Editing an antibody against an HPr domain

The target was an HPr domain-containing protein from an unclassified Candidatus Omnitrophota bacterium, and the sequence used may be just one domain of it. The site was a largely nonpolar patch of helix surface, bordered by more polar strands and loops.

Target sequence: MPIIKKKMIVKNKQGLHARPAAVFVQIANKFDARITVSCGKEQVNGKSIMGILMLGAEKESSIVIETDGEDAQLAMAELEKIVTKEEGL

Starting antibody Fv: VH: QVHLVQSGAEVKEPGSSVTVSCKASGGSFRIGSGSWVRQAPGQGLEWMGGIFLPLGMITSAQRFQGRVTFTADESTTTVYMDLSSLRSDDTAVYYCARFWPGPEKKKKKKKRKLKQSWGQGTLVTVSS VL: EIVMTQSPATLSLSSGERATLSCRASRSHYAGPAWYQQKPGQAPRLLIYDNSKRATGFSARFAGSGSGTEFTLTISSLQSEDSAIYYCQQETDFIIITFGQGTKVEIK

The predicted pose of the binder on its target:
Amino acid sequence: MPIIKKKMIVKNKQGLHARPAAVFVQIANKFDARITVSCGKEQVNGKSIMGILMLGAEKESSIVIETDGEDAQLAMAELEKIVTKEEGL
Amino acid sequence: QVHLVQSGAEVKEPGSSVTVSCKASGGSFRIGSGSWVRQAPGQGLEWMGGIFLPLGMITSAQRFQGRVTFTADESTTTVYMDLSSLRSDDTAVYYCARFWPGPEKKKKKKKRKLKQSWGQGTLVTVSS
Amino acid sequence: EIVMTQSPATLSLSSGERATLSCRASRSHYAGPAWYQQKPGQAPRLLIYDNSKRATGFSARFAGSGSGTEFTLTISSLQSEDSAIYYCQQETDFIIITFGQGTKVEIK
């Protein structure tokens, strides 16, 4: 299966911090696909809470998610919802 | 720089409970993650549980569920591990650890450094 | 139910030699691995995270690599202060951690 790679803008008001970061990692861990998240020159394992916190992507940042595995397409779809959802206060 | 100081060694009877405290100083309490790891004499490392500090979310290792409780007191910057129904194979050194992303407020550097701190360890001896 | 298996159990080498420590995960696609160093009487220290990223305070002599289920920690030009037990570790689910049994590195 081909590796899926998608660029997106972080629309979550909190960025990929605290709750959005925890939700992202929890969802990522439900999939078998290898998941990588990049912001600028930094690349982290999307299944690692410390990895996502080290990335520290803010609202309006451009990130690239890469998913590789049999469930890669479903993983991408679910993770994109978390990143691009404009959850309010 | 975060420093972690644990409570002192304890000698306990089988069937009793122990509380090990881990006080943090020198940094923000609500960043990164906390972890508890124990090591029985001559044995390897065994993870007991962890806390995602920004949200206070706790996960315990399956083998300790029902016997271990983690709590955090932000006002004293202290995390507690309570282990109940002690048995002789709970004799171990118990460590707390903290992991967090390094400073980012200055230049928003592209590469942050992972920071860590460990408590000094707390020997818990369970005797008959 | 991930199991982390390390080999060898003990690695005895001379100063200046290259040490190669192996870690096999029972399943793939988890966060990690991480590697920890523990010296006698001390707390463990995180050495490598996310497969190949070095923690603060460790020299470039330490390198992590591998993919899938096979991972390696390499110590180039072994120094006497590198005598320690090294544990590999994987993170599964949200913040759940599993350690390997450890590899003891000794200097002859």
């Amino acid at each position: 299966m081909p590796i899926i790679k998608k660029k997106m803008i972080v629309k979550n008001k909190q960025g990929l911090h605290a709750r959005p970061a925890a939700v992202f990692v929890q969802i990522a861990n439900k999939f078998d696909a290898r998941i990588t998240v990049s912001c600028g020159k930094e690349q982290v394992n999307g299944k690692s809470i410390m990895g996502i916190l080290m990335l520290g992507a803010e609202k309006e940042s451009s990130i690239v998610i890469e998913t590789d595995g049999e469930d890669a397409q479903l993983a991408m779809a679910e993770l994109e919802k978390i990143v691009t959802k404009e959850e309010g206060l | 720089q975060v420093h972690l100081v644990q409570s002192g060694a304890e000698v306990k009877e089988p069937g009793s409970s122990v509380t090990v405290s881990c006080k943090a100083s020198g940094g923000s309490f609500r960043i990164g993650s906390g972890s508890w790891v124990r090591q029985a004499p001559g044995q390897g490392l065994e993870w007991m549980g962890g806390i995602f500090l920004p949200l206070g979310m706790i996960t315990s290792a399956q083998r300790f569920q029902g016997r271990v409780t983690f709590t955090a007191d932000e006002s004293t910057t202290t995390v507690y591990m309570d282990l109940s129904s002690l048995r002789s194979d709970d004799t171990a050194v118990y460590y707390c650890a903290r992991f967090w992303p390094g400073p980012e407020k200055k230049k928003k550097k592209k590469k942050r450094k992972l920071k860590q701190s460990w408590g000094q360890g707390t020997l818990v001896t369970v005797s008959s | 139910e991930i199991v982390m298996t390390q080999s060898p159990a003990t690695l005895s080498l001379s100063s200046g030699e290259r040490a190669t420590l192996s870690c096999r995960a029972s399943r793939s696609h988890y966060a990690g691995p991480a590697w920890y160093q523990q010296k006698p009487g001390q707390a463990p220290r995180l050495l490598i995270y996310d497969n190949s990223k070095r923690a603060t305070g460790f020299s470039a002599r330490f390198a992590g690599s591998g993919s899938g289920t096979e991972f390696t920690l390499t110590i180039s030009s072994l120094q006497s202060e590198d005598s320690a037990i090294y544990y590999c570790q994987q993170e599964t689910d949200f913040i759940i951690i599993t350690f390997g049994q450890g590899t003891k590195v000794e200097i002859k």

Every structure and binding outcome described here was computed, and none was measured. The prefixes H: and L: mark the antibody's heavy and light chains, and residues without a prefix belong to the target. Numbering runs sequentially along each chain rather than following an antibody scheme. Each mutant was built on, and compared with, the current lead, initially the starting Fv.

The first mutant was H:G32K, at a CDR-H1 glycine that grazed Met50 and Leu53. It was predicted to be severely damaging. No reliable binding pose emerged, perhaps because a long, charged side chain could not be accommodated beside these nonpolar residues.

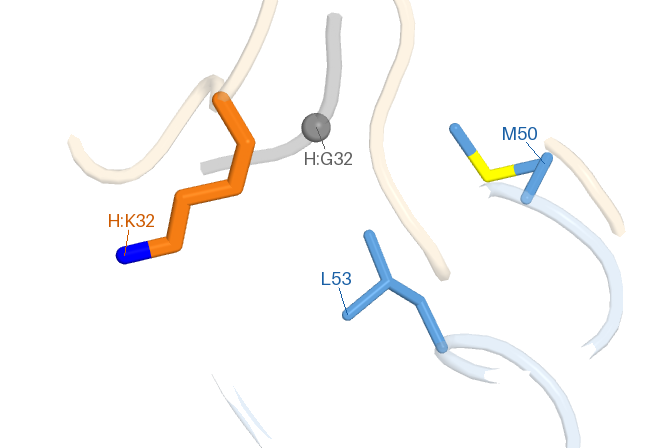
H:G32K is overlaid on the earlier design's pose near Met50 and Leu53, with the old side chain gray, the new one orange and target residues blue. In every panel, a dashed line is a polar contact in that particular model; the text follows the consensus of the predictions, so the two can differ.

L:Y30N replaced a CDR-L1 tyrosine that only brushed Asn45. This mutant underperformed in silico. The asparagine hydrogen-bonded to the backbone of Asp32 and Ala33, bonded to Asn45 through its own backbone and packed on Lys47. However, L:His29 lost its hydrogen bonds to Asp32 and Lys47, and L:Ala31 left Ser48, so the new contacts may have come at the neighbors' expense.

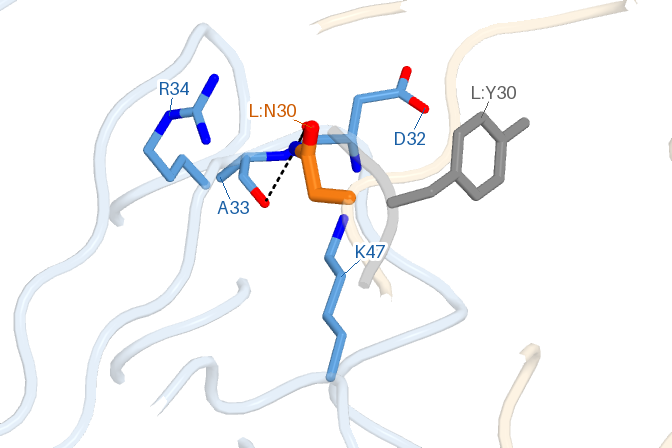
L:Y30N is shown with Asp32, Ala33, Arg34 and Lys47.

Next came L:H29R/L:G32P/L:D93G. The histidine had hydrogen-bonded to Asp32 and Lys47 and packed on Ala33, the glycine had skimmed Asn45, and the aspartate's backbone had bonded to Asn29. The combination was predicted to be advantageous and became the current lead. L:Arg29 hydrogen-bonded to Asn29, though it lay near the like-charged Lys47, while L:Pro32 packed on Asn45 and L:Gly93 kept only a faint contact with Asn29. L:Tyr30 gained packing on Arg34, and L:Glu91 replaced L:Ala31 against Ser48. Proline may have steadied the loop, but no edit could be credited individually.

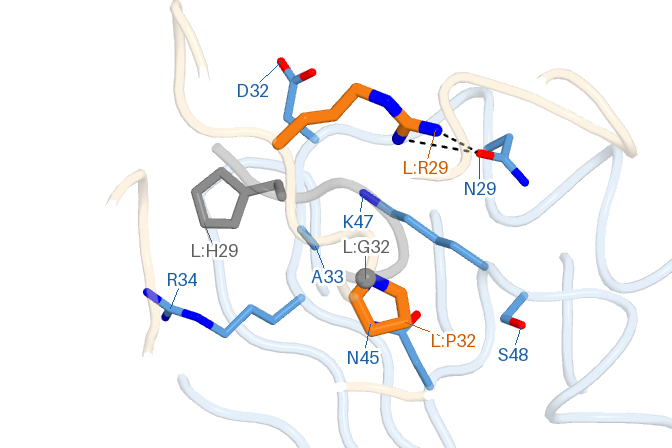
L:H29R and L:G32P are shown with target residues including Asn29, Asp32, Asn45 and Lys47.

H:S33I changed a CDR-H1 serine that hardly reached Met50. The mutant outperformed the current lead in silico and took its place. Isoleucine packed on both Ile49 and Met50, suggesting that a compact, branched hydrocarbon filled nonpolar space that serine had left open.

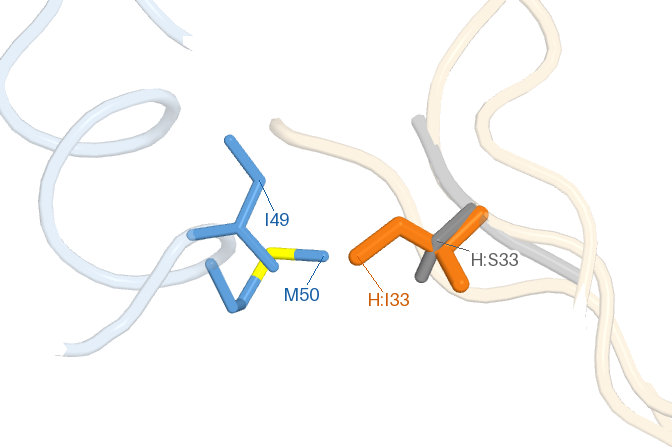
H:S33I is shown with Ile49 and Met50.

In L:Y49T/L:K53E/L:I95F, the original framework tyrosine packed on Met54, the lysine bonded to the Gln43 backbone, and the isoleucine packed on Ile49. The prediction was that these edits were damaging together. Phenylalanine still met Ile49, but neither threonine nor glutamate held a stable contact. New heavy-chain hydrogen bonds to Gln43 and Met54 apparently did not compensate.

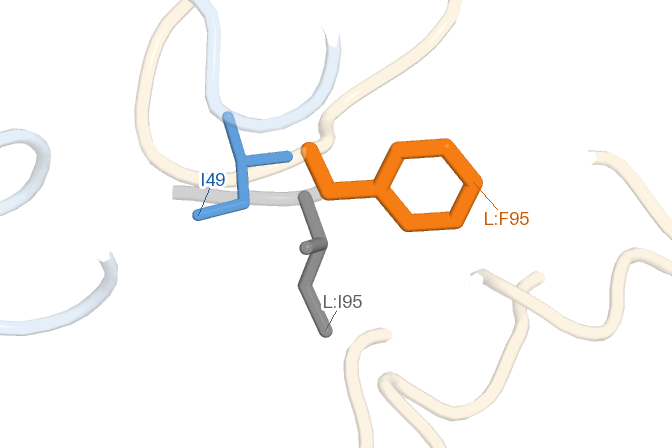
L:I95F is shown with Ile49.

L:Y30L/L:E91L/L:F94Y altered a tyrosine touching Arg34 and Asn45, a glutamate hydrogen-bonded to Ser48 and the Ile49 backbone, and a phenylalanine resting on Ala22, Val25, Gln26 and Ile49. In silico, it underperformed. Both leucines made only glancing contact, and L:Tyr94 kept just Val25 and Gln26. Although L:Arg29 gained a salt bridge to Asp32, the loss of polar anchors and aromatic packing probably mattered more.

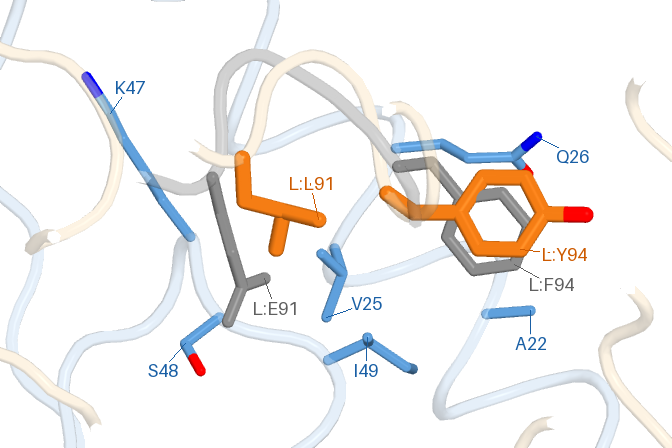
L:F94Y and L:E91L are shown with Ala22, Val25, Gln26, Lys47, Ser48 and Ile49.

H:F52W enlarged a CDR-H2 ring that contacted Ala18, Ala22, Ile49 and Leu53. This edit was predicted to be damaging. Tryptophan retained only Ala22 and Ile49, and H:Leu55 lost Ala18. Despite some gains elsewhere, the larger ring seemed to fit less well between the helices.

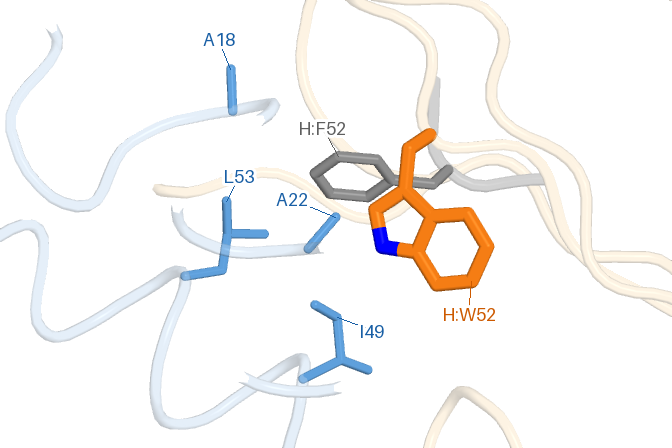
H:F52W is shown with Ala18, Ala22, Ile49 and Leu53.

H:I33F revisited the isoleucine lying against Ile49 and Met50. The mutant underperformed in silico by a wide margin. Phenylalanine found no lasting target contact, although H:Phe99 now reached Met50. Taken with the serine result, this suggested that the position needed nonpolar bulk of limited size and suitable shape.

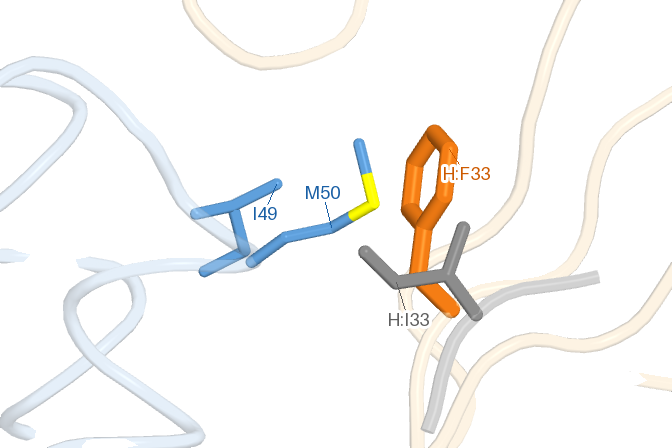
H:I33F is shown with Ile49 and Met50.

H:K111R exchanged a CDR-H3 lysine that packed on Glu42. It was predicted to be tolerated, with no clear change, and was not kept. Arginine formed a salt bridge with Glu42, but such pairs may yield little where water already solvates both charges.

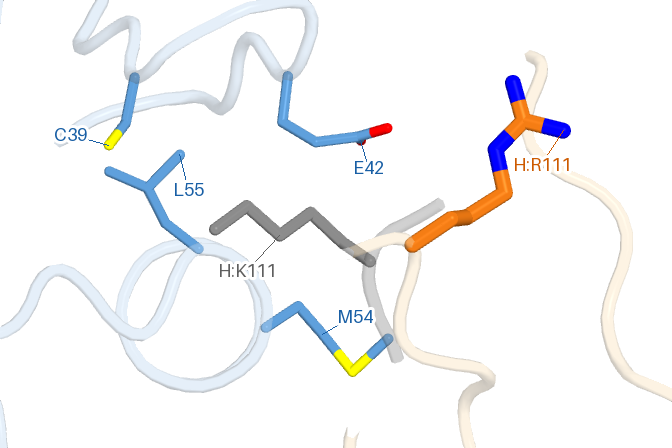
H:K111R is shown with Cys39, Glu42, Met54 and Leu55.

The adjacent arginine, in marginal contact with Met54, was changed by H:R112Y. The mutant was level with the current lead in silico and was set aside. Tyrosine packed on Met54, but CDR-L1 traded contacts, including the L:Tyr30 hydrogen bond to Asn45, which possibly offset any gain.

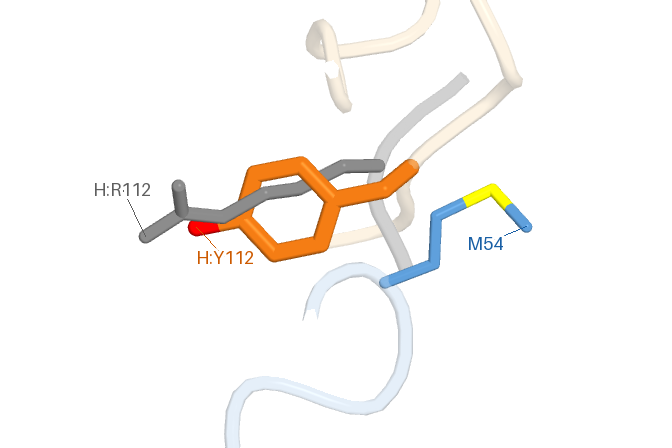
H:R112Y is shown with Met54.

H:P54L/H:L114F/L:R27K involved a proline on Ala18, a leucine on Met50 and Met54, and an arginine with no consistent target contact. The trio underperformed in silico. The new residues had the same partners as the old, yet H:Phe52 lost Ile49, H:Leu55 lost Ala18 and L:Tyr30 lost its bond to Asn45. Added bulk may have shifted the fit, though no single edit could be blamed.

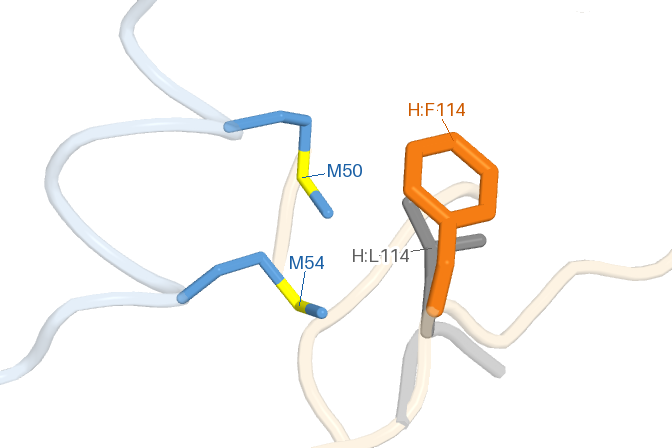
H:L114F is shown with Met50 and Met54.

H:L55W replaced a CDR-H2 leucine packed on Ala18 and Arg19. The predicted effect was damaging. Tryptophan covered Arg19, Ala22 and Val23 but gave up Ala18, and H:Met57 reached Gln26. These broader contacts did not readily explain the result.

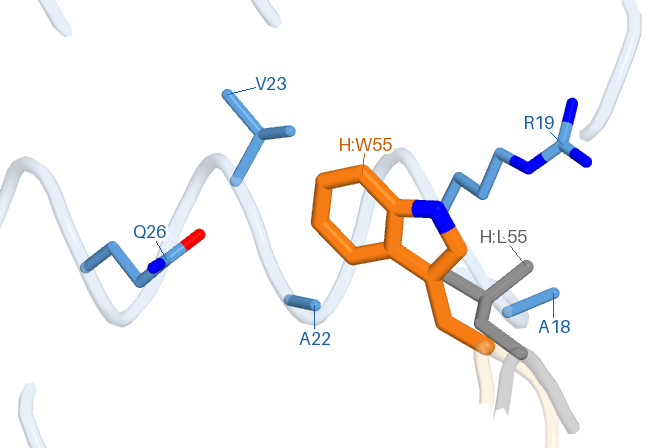
H:L55W is shown with Ala18, Arg19, Ala22, Val23 and Gln26.

H:F52Y/H:K111H/L:F94A changed the two phenylalanines that shared Ala22 and Ile49, along with the lysine on Glu42. Relative to the current lead, it underperformed in silico. H:Tyr52 hydrogen-bonded to the Ala18 backbone but lost Leu53, while histidine and alanine scarcely reached their predecessors' partners. Reduced packing was a plausible cause, although the edits were not tested separately.

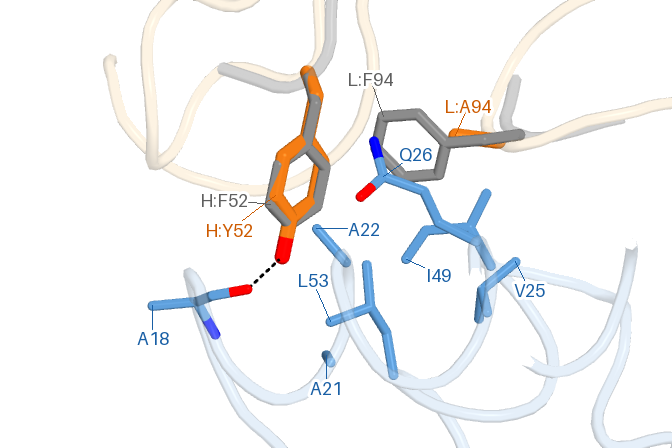
H:F52Y and L:F94A are shown with target residues including Ala18, Ala22, Val25, Gln26, Ile49 and Leu53.

H:L114I swapped the leucine on Met50 and Met54 for its isomer. The swap was predicted to be tolerated but brought no advantage, and it was not adopted. Isoleucine kept both methionines, which probably preserved the fit even though the light chain lost contacts with Gln43, Ser48 and Met54.

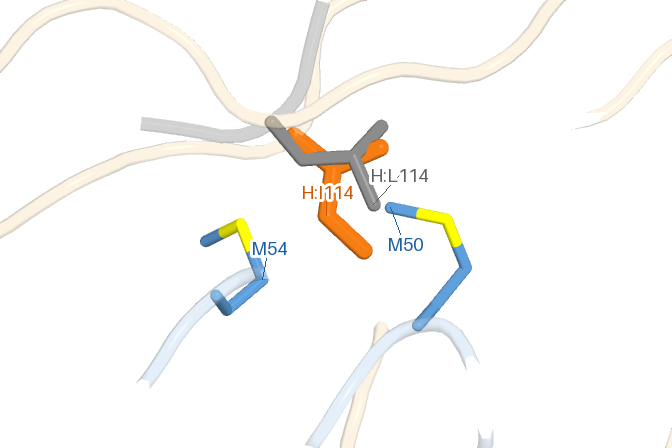
H:L114I is shown with Met50 and Met54.

H:K113E/L:A31G/L:I96K edited a lysine that brushed Met54, an alanine that brushed Asn45 and an isoleucine without a persistent target contact. This mutant outperformed the current lead in silico and replaced it. The edited residues gained no contacts themselves. Instead, H:Pro101 reached Met50 and L:Arg29 engaged Phe31 and Asp32, while CDR-H2 lost some packing on Ala18 and L:Tyr30 left Arg34. The benefit may have been indirect, through loop shape or charge, and could not be assigned to one edit.

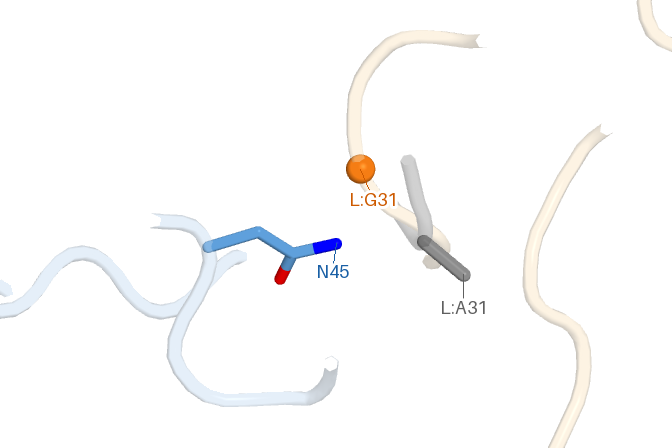
L:A31G is shown with Asn45.

That mutant was the best design overall, carrying H:S33I/H:K113E and L:H29R/L:A31G/L:G32P/L:D93G/L:I96K. It far outperformed the starting Fv in silico, and its interface was predicted with confidence.

Final sequence: VH: QVHLVQSGAEVKEPGSSVTVSCKASGGSFRIGIGSWVRQAPGQGLEWMGGIFLPLGMITSAQRFQGRVTFTADESTTTVYMDLSSLRSDDTAVYYCARFWPGPEKKKKKKKRELKQSWGQGTLVTVSS VL: EIVMTQSPATLSLSSGERATLSCRASRSRYGPPAWYQQKPGQAPRLLIYDNSKRATGFSARFAGSGSGTEFTLTISSLQSEDSAIYYCQQETGFIKITFGQGTKVEIK

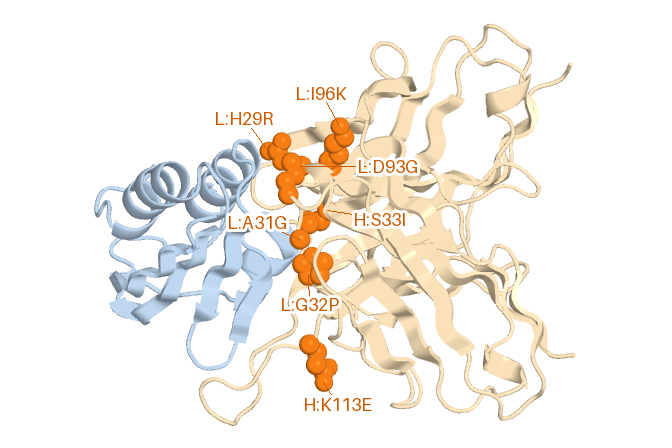
The final complex is shown with the target pale blue, the binder pale orange and side chains that differ from the start as orange spheres.

For this target, the predictions favored closely fitted nonpolar side chains over the helices. These were isoleucine at H:33 against Ile49 and Met50, phenylalanines at H:52 and L:94 around Ala22 and Ile49, and leucine at H:55 on Arg19. Leucine or isoleucine at H:114 covered the two methionines, supported by H:Pro101 and L:Tyr49. At the rim, the favored design placed L:Arg29 by Asp32, L:Glu91 by Ser48 and L:Lys53 by the Gln43 backbone, although these roles, like that of L:Phe94, were tested only through combined edits. H:111 accepted lysine or arginine, and H:112 arginine or tyrosine. The predictions argued most strongly against lysine at H:32 and phenylalanine at H:33, and also against tryptophan at H:52 or H:55 and asparagine at L:30. Extra contacts at one position were no guarantee of better predicted binding, particularly when neighboring residues lost theirs.